The site on the bacterial large ribosomal subunit protein bL12 posed a problem of mixed chemistry. Acidic and basic side chains lay among leucines and glycines, so a binder had to meet charges of both signs beside nonpolar surface and exposed backbone.

Target sequence: MADLTKLVDELSALTVLEAAELSKLLEEKWGVSAAAPVAVAAAPAAGAAAAPAEEQTEFTVVLAKAGDKKINVIKEIRGITGLGLKEAKDLVEGAPKTVKEGVNKDEAEKIKKLLEDNGASVEVK

Starting antibody Fv: VH: EVQLVQSGAEVKKPGSSVKVSCKASGGSFRTHRMSWVRQAPGQGLEWMGVILLLIDSINYAQKFQGRVTITADESTSTAYMELSSLRSEDTAVYYCARAKSLQEPLDSWGQGTLVTVSS VL: NFMLTQPHSVSESPGKTVTISCTRSSGDIRNDPVQWYQQRPGSAPTTVIYEGNKRPSGVPDRFSGSIDSSSNSASLTISGLKTEDEADYYCQSADESLSILVFGGGTKLTVL

Predicted structure:
Amino acid sequence: MADLTKLVDELSALTVLEAAELSKLLEEKWGVSAAAPVAVAAAPAAGAAAAPAEEQTEFTVVLAKAGDKKINVIKEIRGITGLGLKEAKDLVEGAPKTVKEGVNKDEAEKIKKLLEDNGASVEVK
Amino acid sequence: EVQLVQSGAEVKKPGSSVKVSCKASGGSFRTHRMSWVRQAPGQGLEWMGVILLLIDSINYAQKFQGRVTITADESTSTAYMELSSLRSEDTAVYYCARAKSLQEPLDSWGQGTLVTVSS
Amino acid sequence: NFMLTQPHSVSESPGKTVTISCTRSSGDIRNDPVQWYQQRPGSAPTTVIYEGNKRPSGVPDRFSGSIDSSSNSASLTISGLKTEDEADYYCQSADESLSILVFGGGTKLTVL
């Protein structure tokens, strides 16, 4: 069974340039408006020597501990996630809990810093 | 496109319980809110509660607190609503409905499940 | 929490304009977006207005929504009324602090 939700999460992590390139590759592969998955083939052609360790492009931000400033952490969680007040309270009081999934490294680090500035303990996975 | 398919109609006796299922196909399940809304014959829509699996958040309308239990099973993309201590006034069509956020509309609705409570 | 109050029924002739009100009992109506649903007999509701004044794809532009802060109300306006518009209409908002939804009591629109 195809797991389309995993594919959606992966596509959501792409930069604008990467999304545009993927669109073109899918257009070629499907023979209409699809492109082949050429990025993998291009990478091997450029470099058996350039096969660096694959870097993670999608991250999960986890609130490990709320800390002493729960009200401030709840406020920031609402801004980050768009959760209602009780939902955000449930998240913070139920730590460890996932804050956000499928974000790029820069966004994950921004979220981590914002929450840690308010006394929380945050893991980025 | 997300489709919500609910379990079939039920006839129940007063004092018993009913559990209605709502299977979602397409789209993300754990990141979206699933609400339960009922409608008694000739009456308006009545919101019962909501679940958001991503954070294990469940909220109930005060009227149903203590009688309703909302759960979900991510592995089957199925939400459940159980209403206990049934009375004749619980006769209604029960809908599941889905939204991305609390502030966005319920943009996908199940077909409805008629629950009839009679002796 | 707050309540949303709608008239029980409204009626108007084909081609005319009808407005259905939705008054919030406490707190500013602008604090939480208002959605409008249309429900025909035997069917699940469908969204006709969201975020107070926006139309989903496929909803005719004769449906419009507005917010009046002075009366603390939202309104659904249907111009060029057609017989197919005969349905029940519900407004809905959220109580953000309790993280729950609030529905209005519903309005039966009759097209005479």

All structures, and every verdict on whether binding rose, fell or held, came from computation rather than measurement. Numbering is sequential along each chain; antibody residues carry VH or VL, and unprefixed residues are the target's.

The starting design, the first incumbent, formed salt bridges from VH Arg30 to Glu101, VH Arg33 to Glu87, VH Asp56 to Lys97 and VL Glu96 to Arg78. Its CDR-H2 lay across helix and strand, while CDR-L3 hydrogen-bonded to the backbone from Leu85 to Glu87.

## Mutant 1

VH R33M, in CDR-H1, was predicted to bind more weakly than the incumbent. Methionine kept a long side chain but lacked the charge that had paired with Glu87, a likely cause, although no reliable pose emerged.

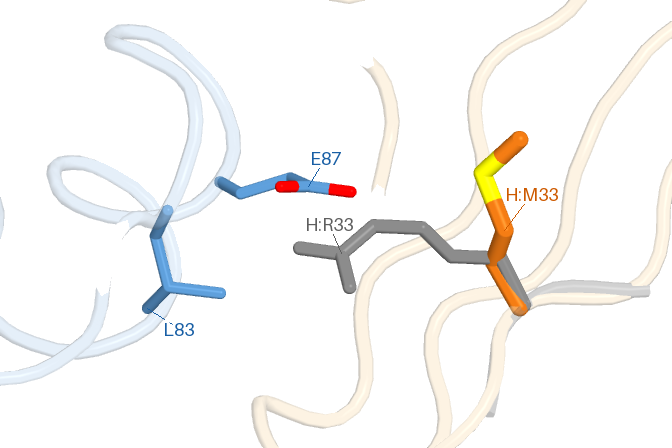
VH R33M overlaid on the incumbent's pose, with the old side chain gray, the new one orange, and target Leu83 and Glu87 blue. Only one of the repeated predictions is pictured each time, with dashes for its possible hydrogen bonds; the text follows the consensus of the predictions, so the two can differ.

## Mutant 2

With VL E96S, in CDR-L3, predicted binding weakened. The glutamate had paired with Arg78, rested against Gly84 and hydrogen-bonded to the Leu85 backbone. The new contacts were uncertain, but a short, neutral serine could not replace the salt bridge.

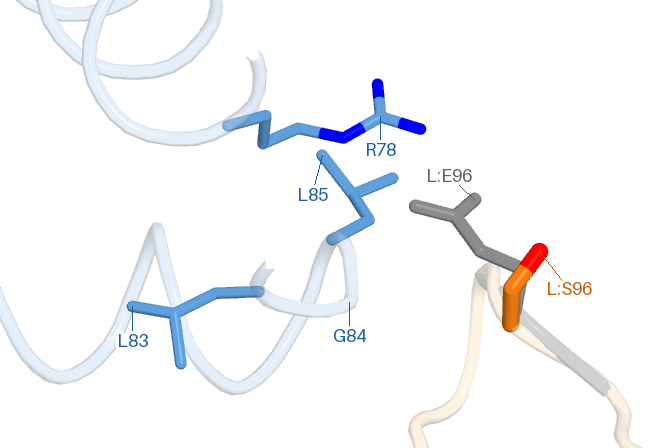
VL E96S overlaid on the incumbent's pose near Arg78, Gly84 and Leu85.

## Mutant 3

VH R33Y/I58L was predicted to bind more weakly. Tyrosine removed the charge facing Glu87, whereas VH Ile58 in CDR-H2 had only grazed Lys86 and Asp90. The lost salt bridge seemed the likelier cause, but the mutations were not separated and the pose was unsettled.

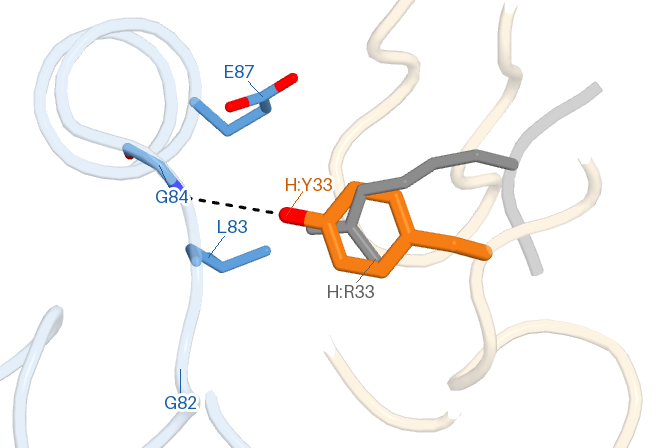
VH R33Y near Leu83, Gly84 and Glu87.

## Mutant 4

The pair VH R33H/L54Y lowered predicted binding. Histidine, shorter and mostly neutral, was probably a poor partner for Glu87, while tyrosine enlarged a CDR-H2 residue that had lain against Thr98 and Glu101. Neither could be placed with confidence.

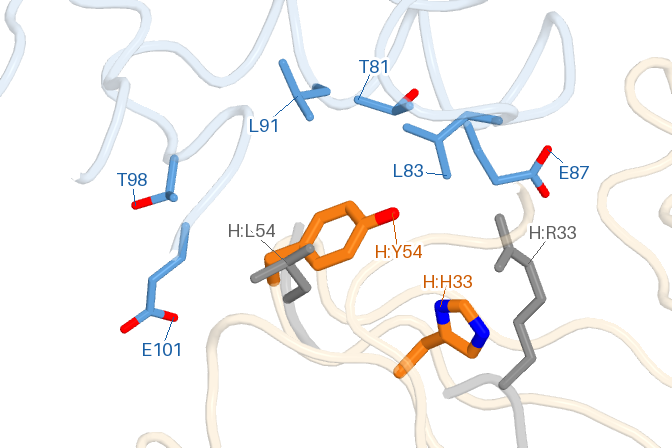
VH R33H/L54Y with Glu87, Thr98 and Glu101.

## Mutant 5

Weaker binding was predicted for VH G27K/L52I. VH Gly27 in CDR-H1 had made no steady contact, and VH Leu52 in CDR-H2 had merely brushed Leu83 and Glu87. These contacts did not explain the loss, and the mutant gave no dependable pose.

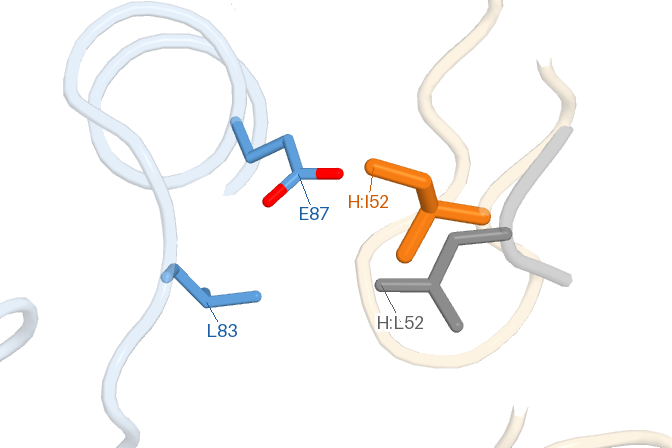
VH L52I superposed on the incumbent's pose beside Leu83 and Glu87.

## Mutant 6

VH L102V, in CDR-H3, was predicted to bind more weakly. The leucine had scarcely reached Gly84, and the valine's placement was uncertain. Branching nearer the backbone may have disturbed the loop, but the contacts gave no clear reason.

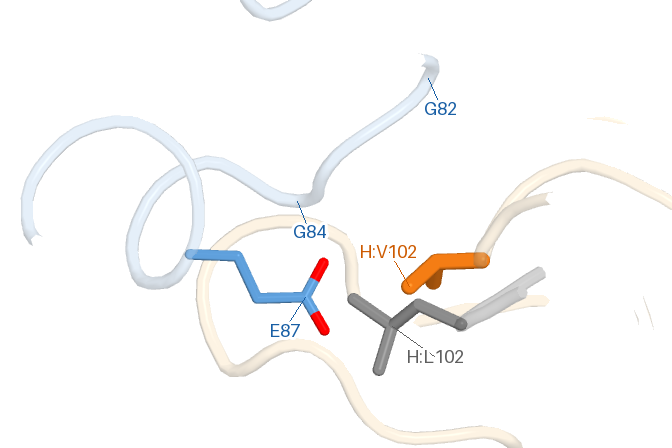
VH L102V near Gly82, Gly84 and Glu87.

## Mutant 7

VH L54Y/S57Y, both in CDR-H2, was predicted to bind more tightly and became the incumbent. VH Ser57 had touched Glu87 and hydrogen-bonded to Asp90; its replacement packed against both. VH Tyr54 traded the leucine's packing for glancing contacts with Thr81, Leu83, Thr98, Val99 and Glu101.

Nearby, VH Ile55 gained a backbone hydrogen bond to Lys97 but stopped packing against Glu87, and VH Asn59 lost its hydrogen bond to Lys86. A broad ring covering the helix may have outweighed these losses, though neither mutation was tested alone.

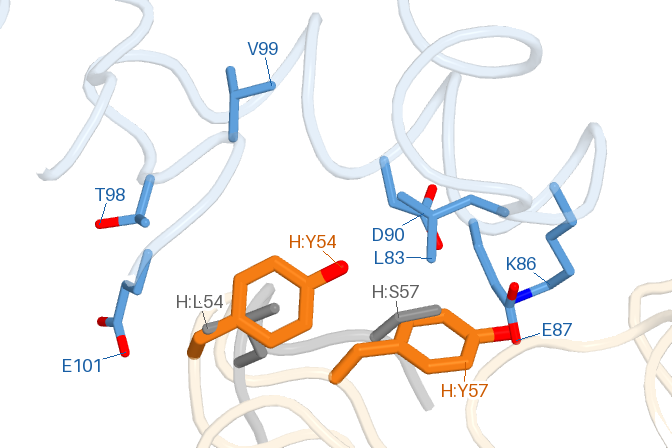
VH L54Y/S57Y with Glu87, Asp90, Thr98 and Glu101.

## Mutant 8

VH Y57R/VL E96L was predicted to bind far more weakly than the new incumbent. It removed both the ring lying on Glu87 and Asp90 and the acid paired with Arg78. No trustworthy pose remained, and any attraction between the new arginine and the target's acids apparently failed to compensate.

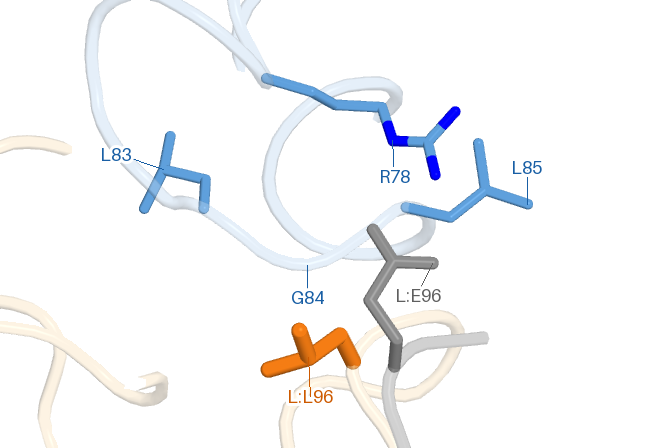
VL E96L laid onto the incumbent's pose near Arg78 and Leu85.

## Mutant 9

Predicted binding fell sharply with VH L102Y. The leucine had lightly touched Gly82, Gly84 and Glu87. A bulky ring may not have fitted so near the target's backbone, though no reliable structure was available to confirm this.

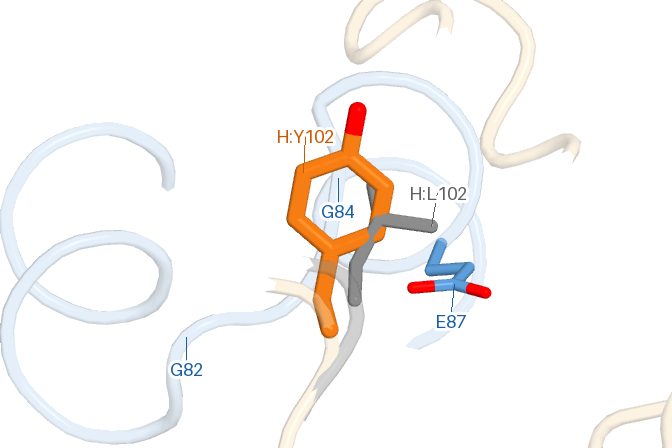
VH L102Y overlaid on the incumbent's pose with Gly82, Gly84 and Glu87.

## Mutant 10

Tighter binding was predicted for VH I55Q/VL E96D, and both mutations were carried forward. VH Gln55 kept the packing against Leu91 but gave up Leu83 and the backbone hydrogen bond to Lys97. VH Asp56 gained such a bond, and VH Tyr54 settled against Lys100 and Glu101.

The shorter VL Asp96 retained the Arg78 salt bridge and backbone pairing with Leu85, while losing the Gly84 packing and the other hydrogen bond to Leu85. Preserving the charge while reseating CDR-H2 plausibly helped, but the credit could not be divided.

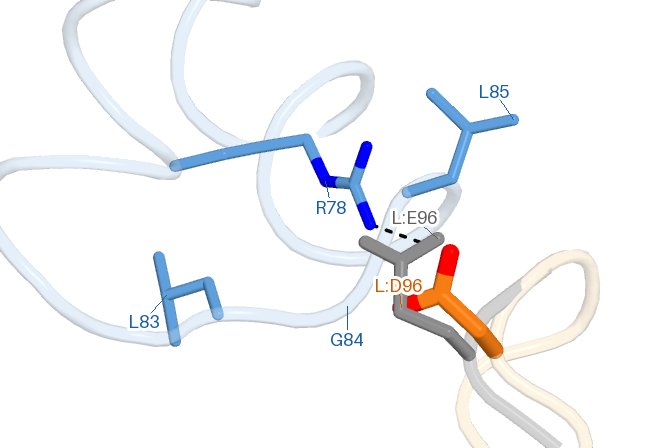
VL E96D with Arg78, Gly84 and Leu85.

## Mutant 11

VH S101Y/VL D96N was predicted to bind much more weakly. Asparagine resembled aspartate in shape but offered Arg78 no charge, and tyrosine added bulk where CDR-H3 had just skimmed Gly82. Either could have been responsible, and the binding geometry was unresolved.

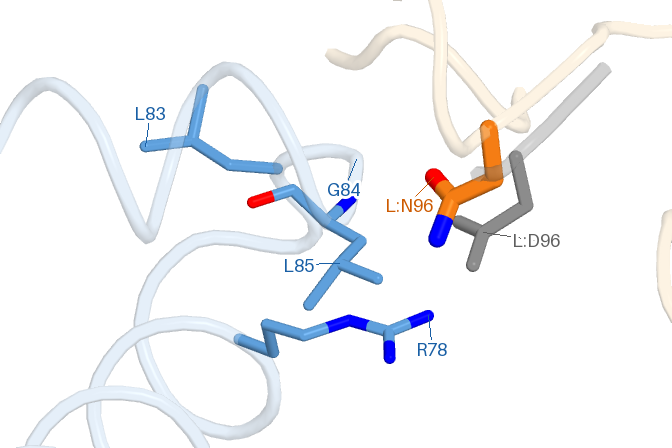
VL D96N beside Arg78 and Leu85.

## Mutant 12

A large drop in predicted binding followed VH D56S/Y57R. The aspartate had made a backbone hydrogen bond to Lys97, and the tyrosine had covered Glu87 and Asp90, by now also hydrogen-bonding to the latter. The new pose was uncertain. As in mutant 8, losing the ring was a plausible cause but was not isolated.

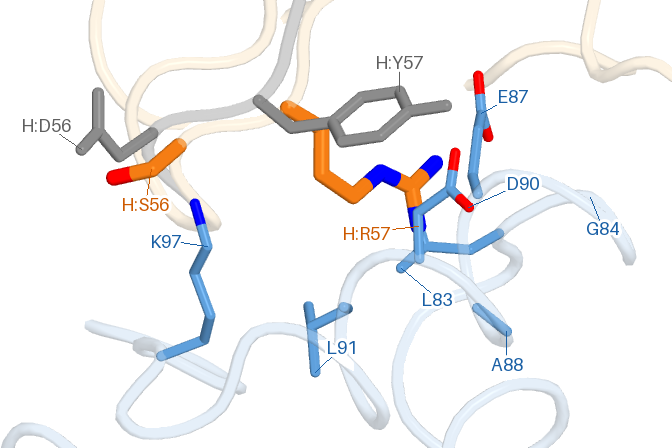
VH D56S/Y57R superposed on the incumbent's pose near Glu87, Asp90 and Lys97.

## Mutant 13

VH Q55L/L102H was predicted to bind far more weakly. VH Leu55 packed against Leu83 and Val99 as well as Leu91, and VH His102 replaced faint contacts with packing against Gly84 and a backbone-to-backbone hydrogen bond with Gly82. However, VH Asp56 lost its backbone bond to Lys97. That loss, or burial of a polar histidine, may have mattered, but the contacts hardly explained so large a fall.

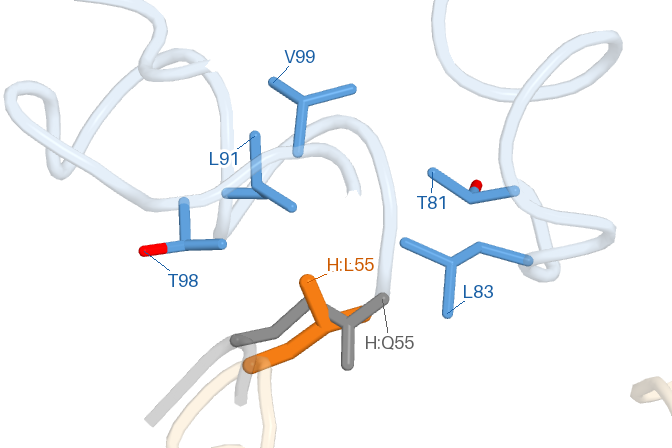
VH Q55L among Leu83, Leu91 and Val99.

## Mutant 14

With VH Y54V the antibody was predicted to bind more tightly, and this mutant became the incumbent. Valine kept the packing against Lys100 and Glu101 but released Thr98, and VH Arg30 stopped packing against Glu101. VH Gln55 gained a backbone hydrogen bond to Lys97 and a hydrogen bond to the Val99 backbone. The smaller side chain probably let CDR-H2 sit better along the strand.

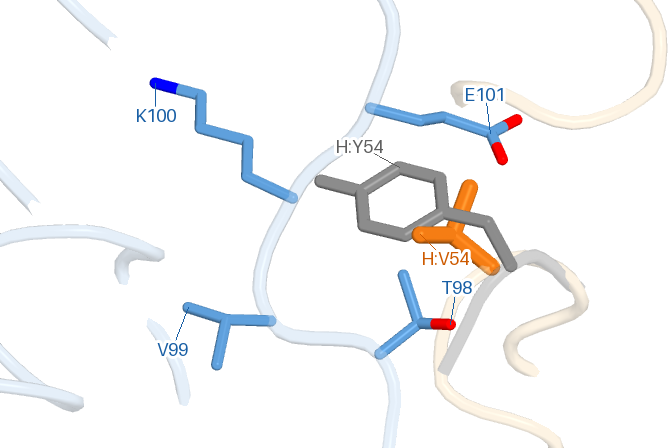
VH Y54V beside Thr98, Val99, Lys100 and Glu101.

## Mutant 15

Much weaker binding was predicted for VH V54L/VL D96R. Leucine returned where valine had met Lys100 and Glu101, and a positive charge replaced the partner of Arg78. Repulsion was a likely contributor, although the mutations came together and yielded no credible pose.

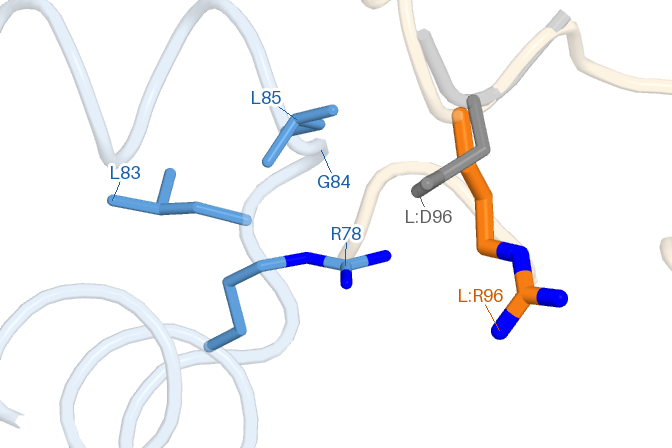
VL D96R laid onto the incumbent's pose near Arg78 and Leu85.

## The resulting design

The best design was mutant 14, which carried VH L54V/I55Q/S57Y and VL E96D and was predicted to bind far more tightly than the start, through a confidently modelled interface.

Final sequence: VH: EVQLVQSGAEVKKPGSSVKVSCKASGGSFRTHRMSWVRQAPGQGLEWMGVILLVQDYINYAQKFQGRVTITADESTSTAYMELSSLRSEDTAVYYCARAKSLQEPLDSWGQGTLVTVSS VL: NFMLTQPHSVSESPGKTVTISCTRSSGDIRNDPVQWYQQRPGSAPTTVIYEGNKRPSGVPDRFSGSIDSSSNSASLTISGLKTEDEADYYCQSADDSLSILVFGGGTKLTVL

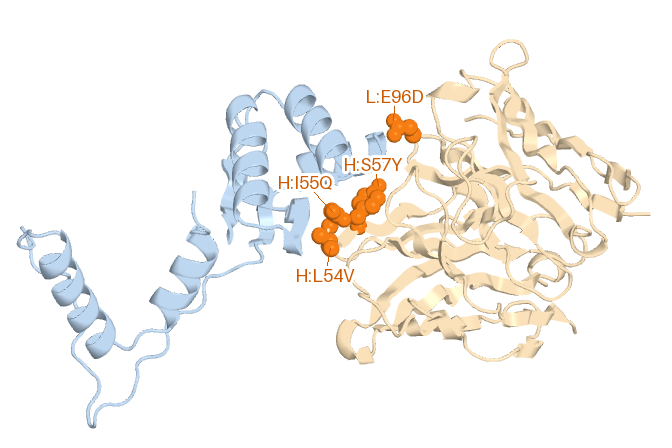
The whole final complex, with the target pale blue, the binder pale orange and side chains differing from the start as orange spheres.

The predictions favored complementary charges spread across the site: VH Arg33 for Glu87, an acid at VL 96 for Arg78, and VH Arg30, never varied, for Glu101. CDR-L3 also held the backbone from Leu85 to Glu87 through VL Asp96 and VL Ser99. In CDR-H2, the favored combination was a compact valine at VH 54, a glutamine at VH 55 that joined VH Asp56 in hydrogen-bonding to the strand, and a tyrosine at VH 57 that covered Glu87 and Asp90 while hydrogen-bonding to Lys86 and Asp90.

The predictions disfavored every mutant that replaced VH Arg33, removed the acid at VL 96, put arginine at VH 57 or altered the lightly touching VH Leu102, although several of these carried a second mutation. Extra packing was no guarantee of tighter predicted binding. What the models favored on this target was matched charge, with side chains sized to let the loops hydrogen-bond to its backbone.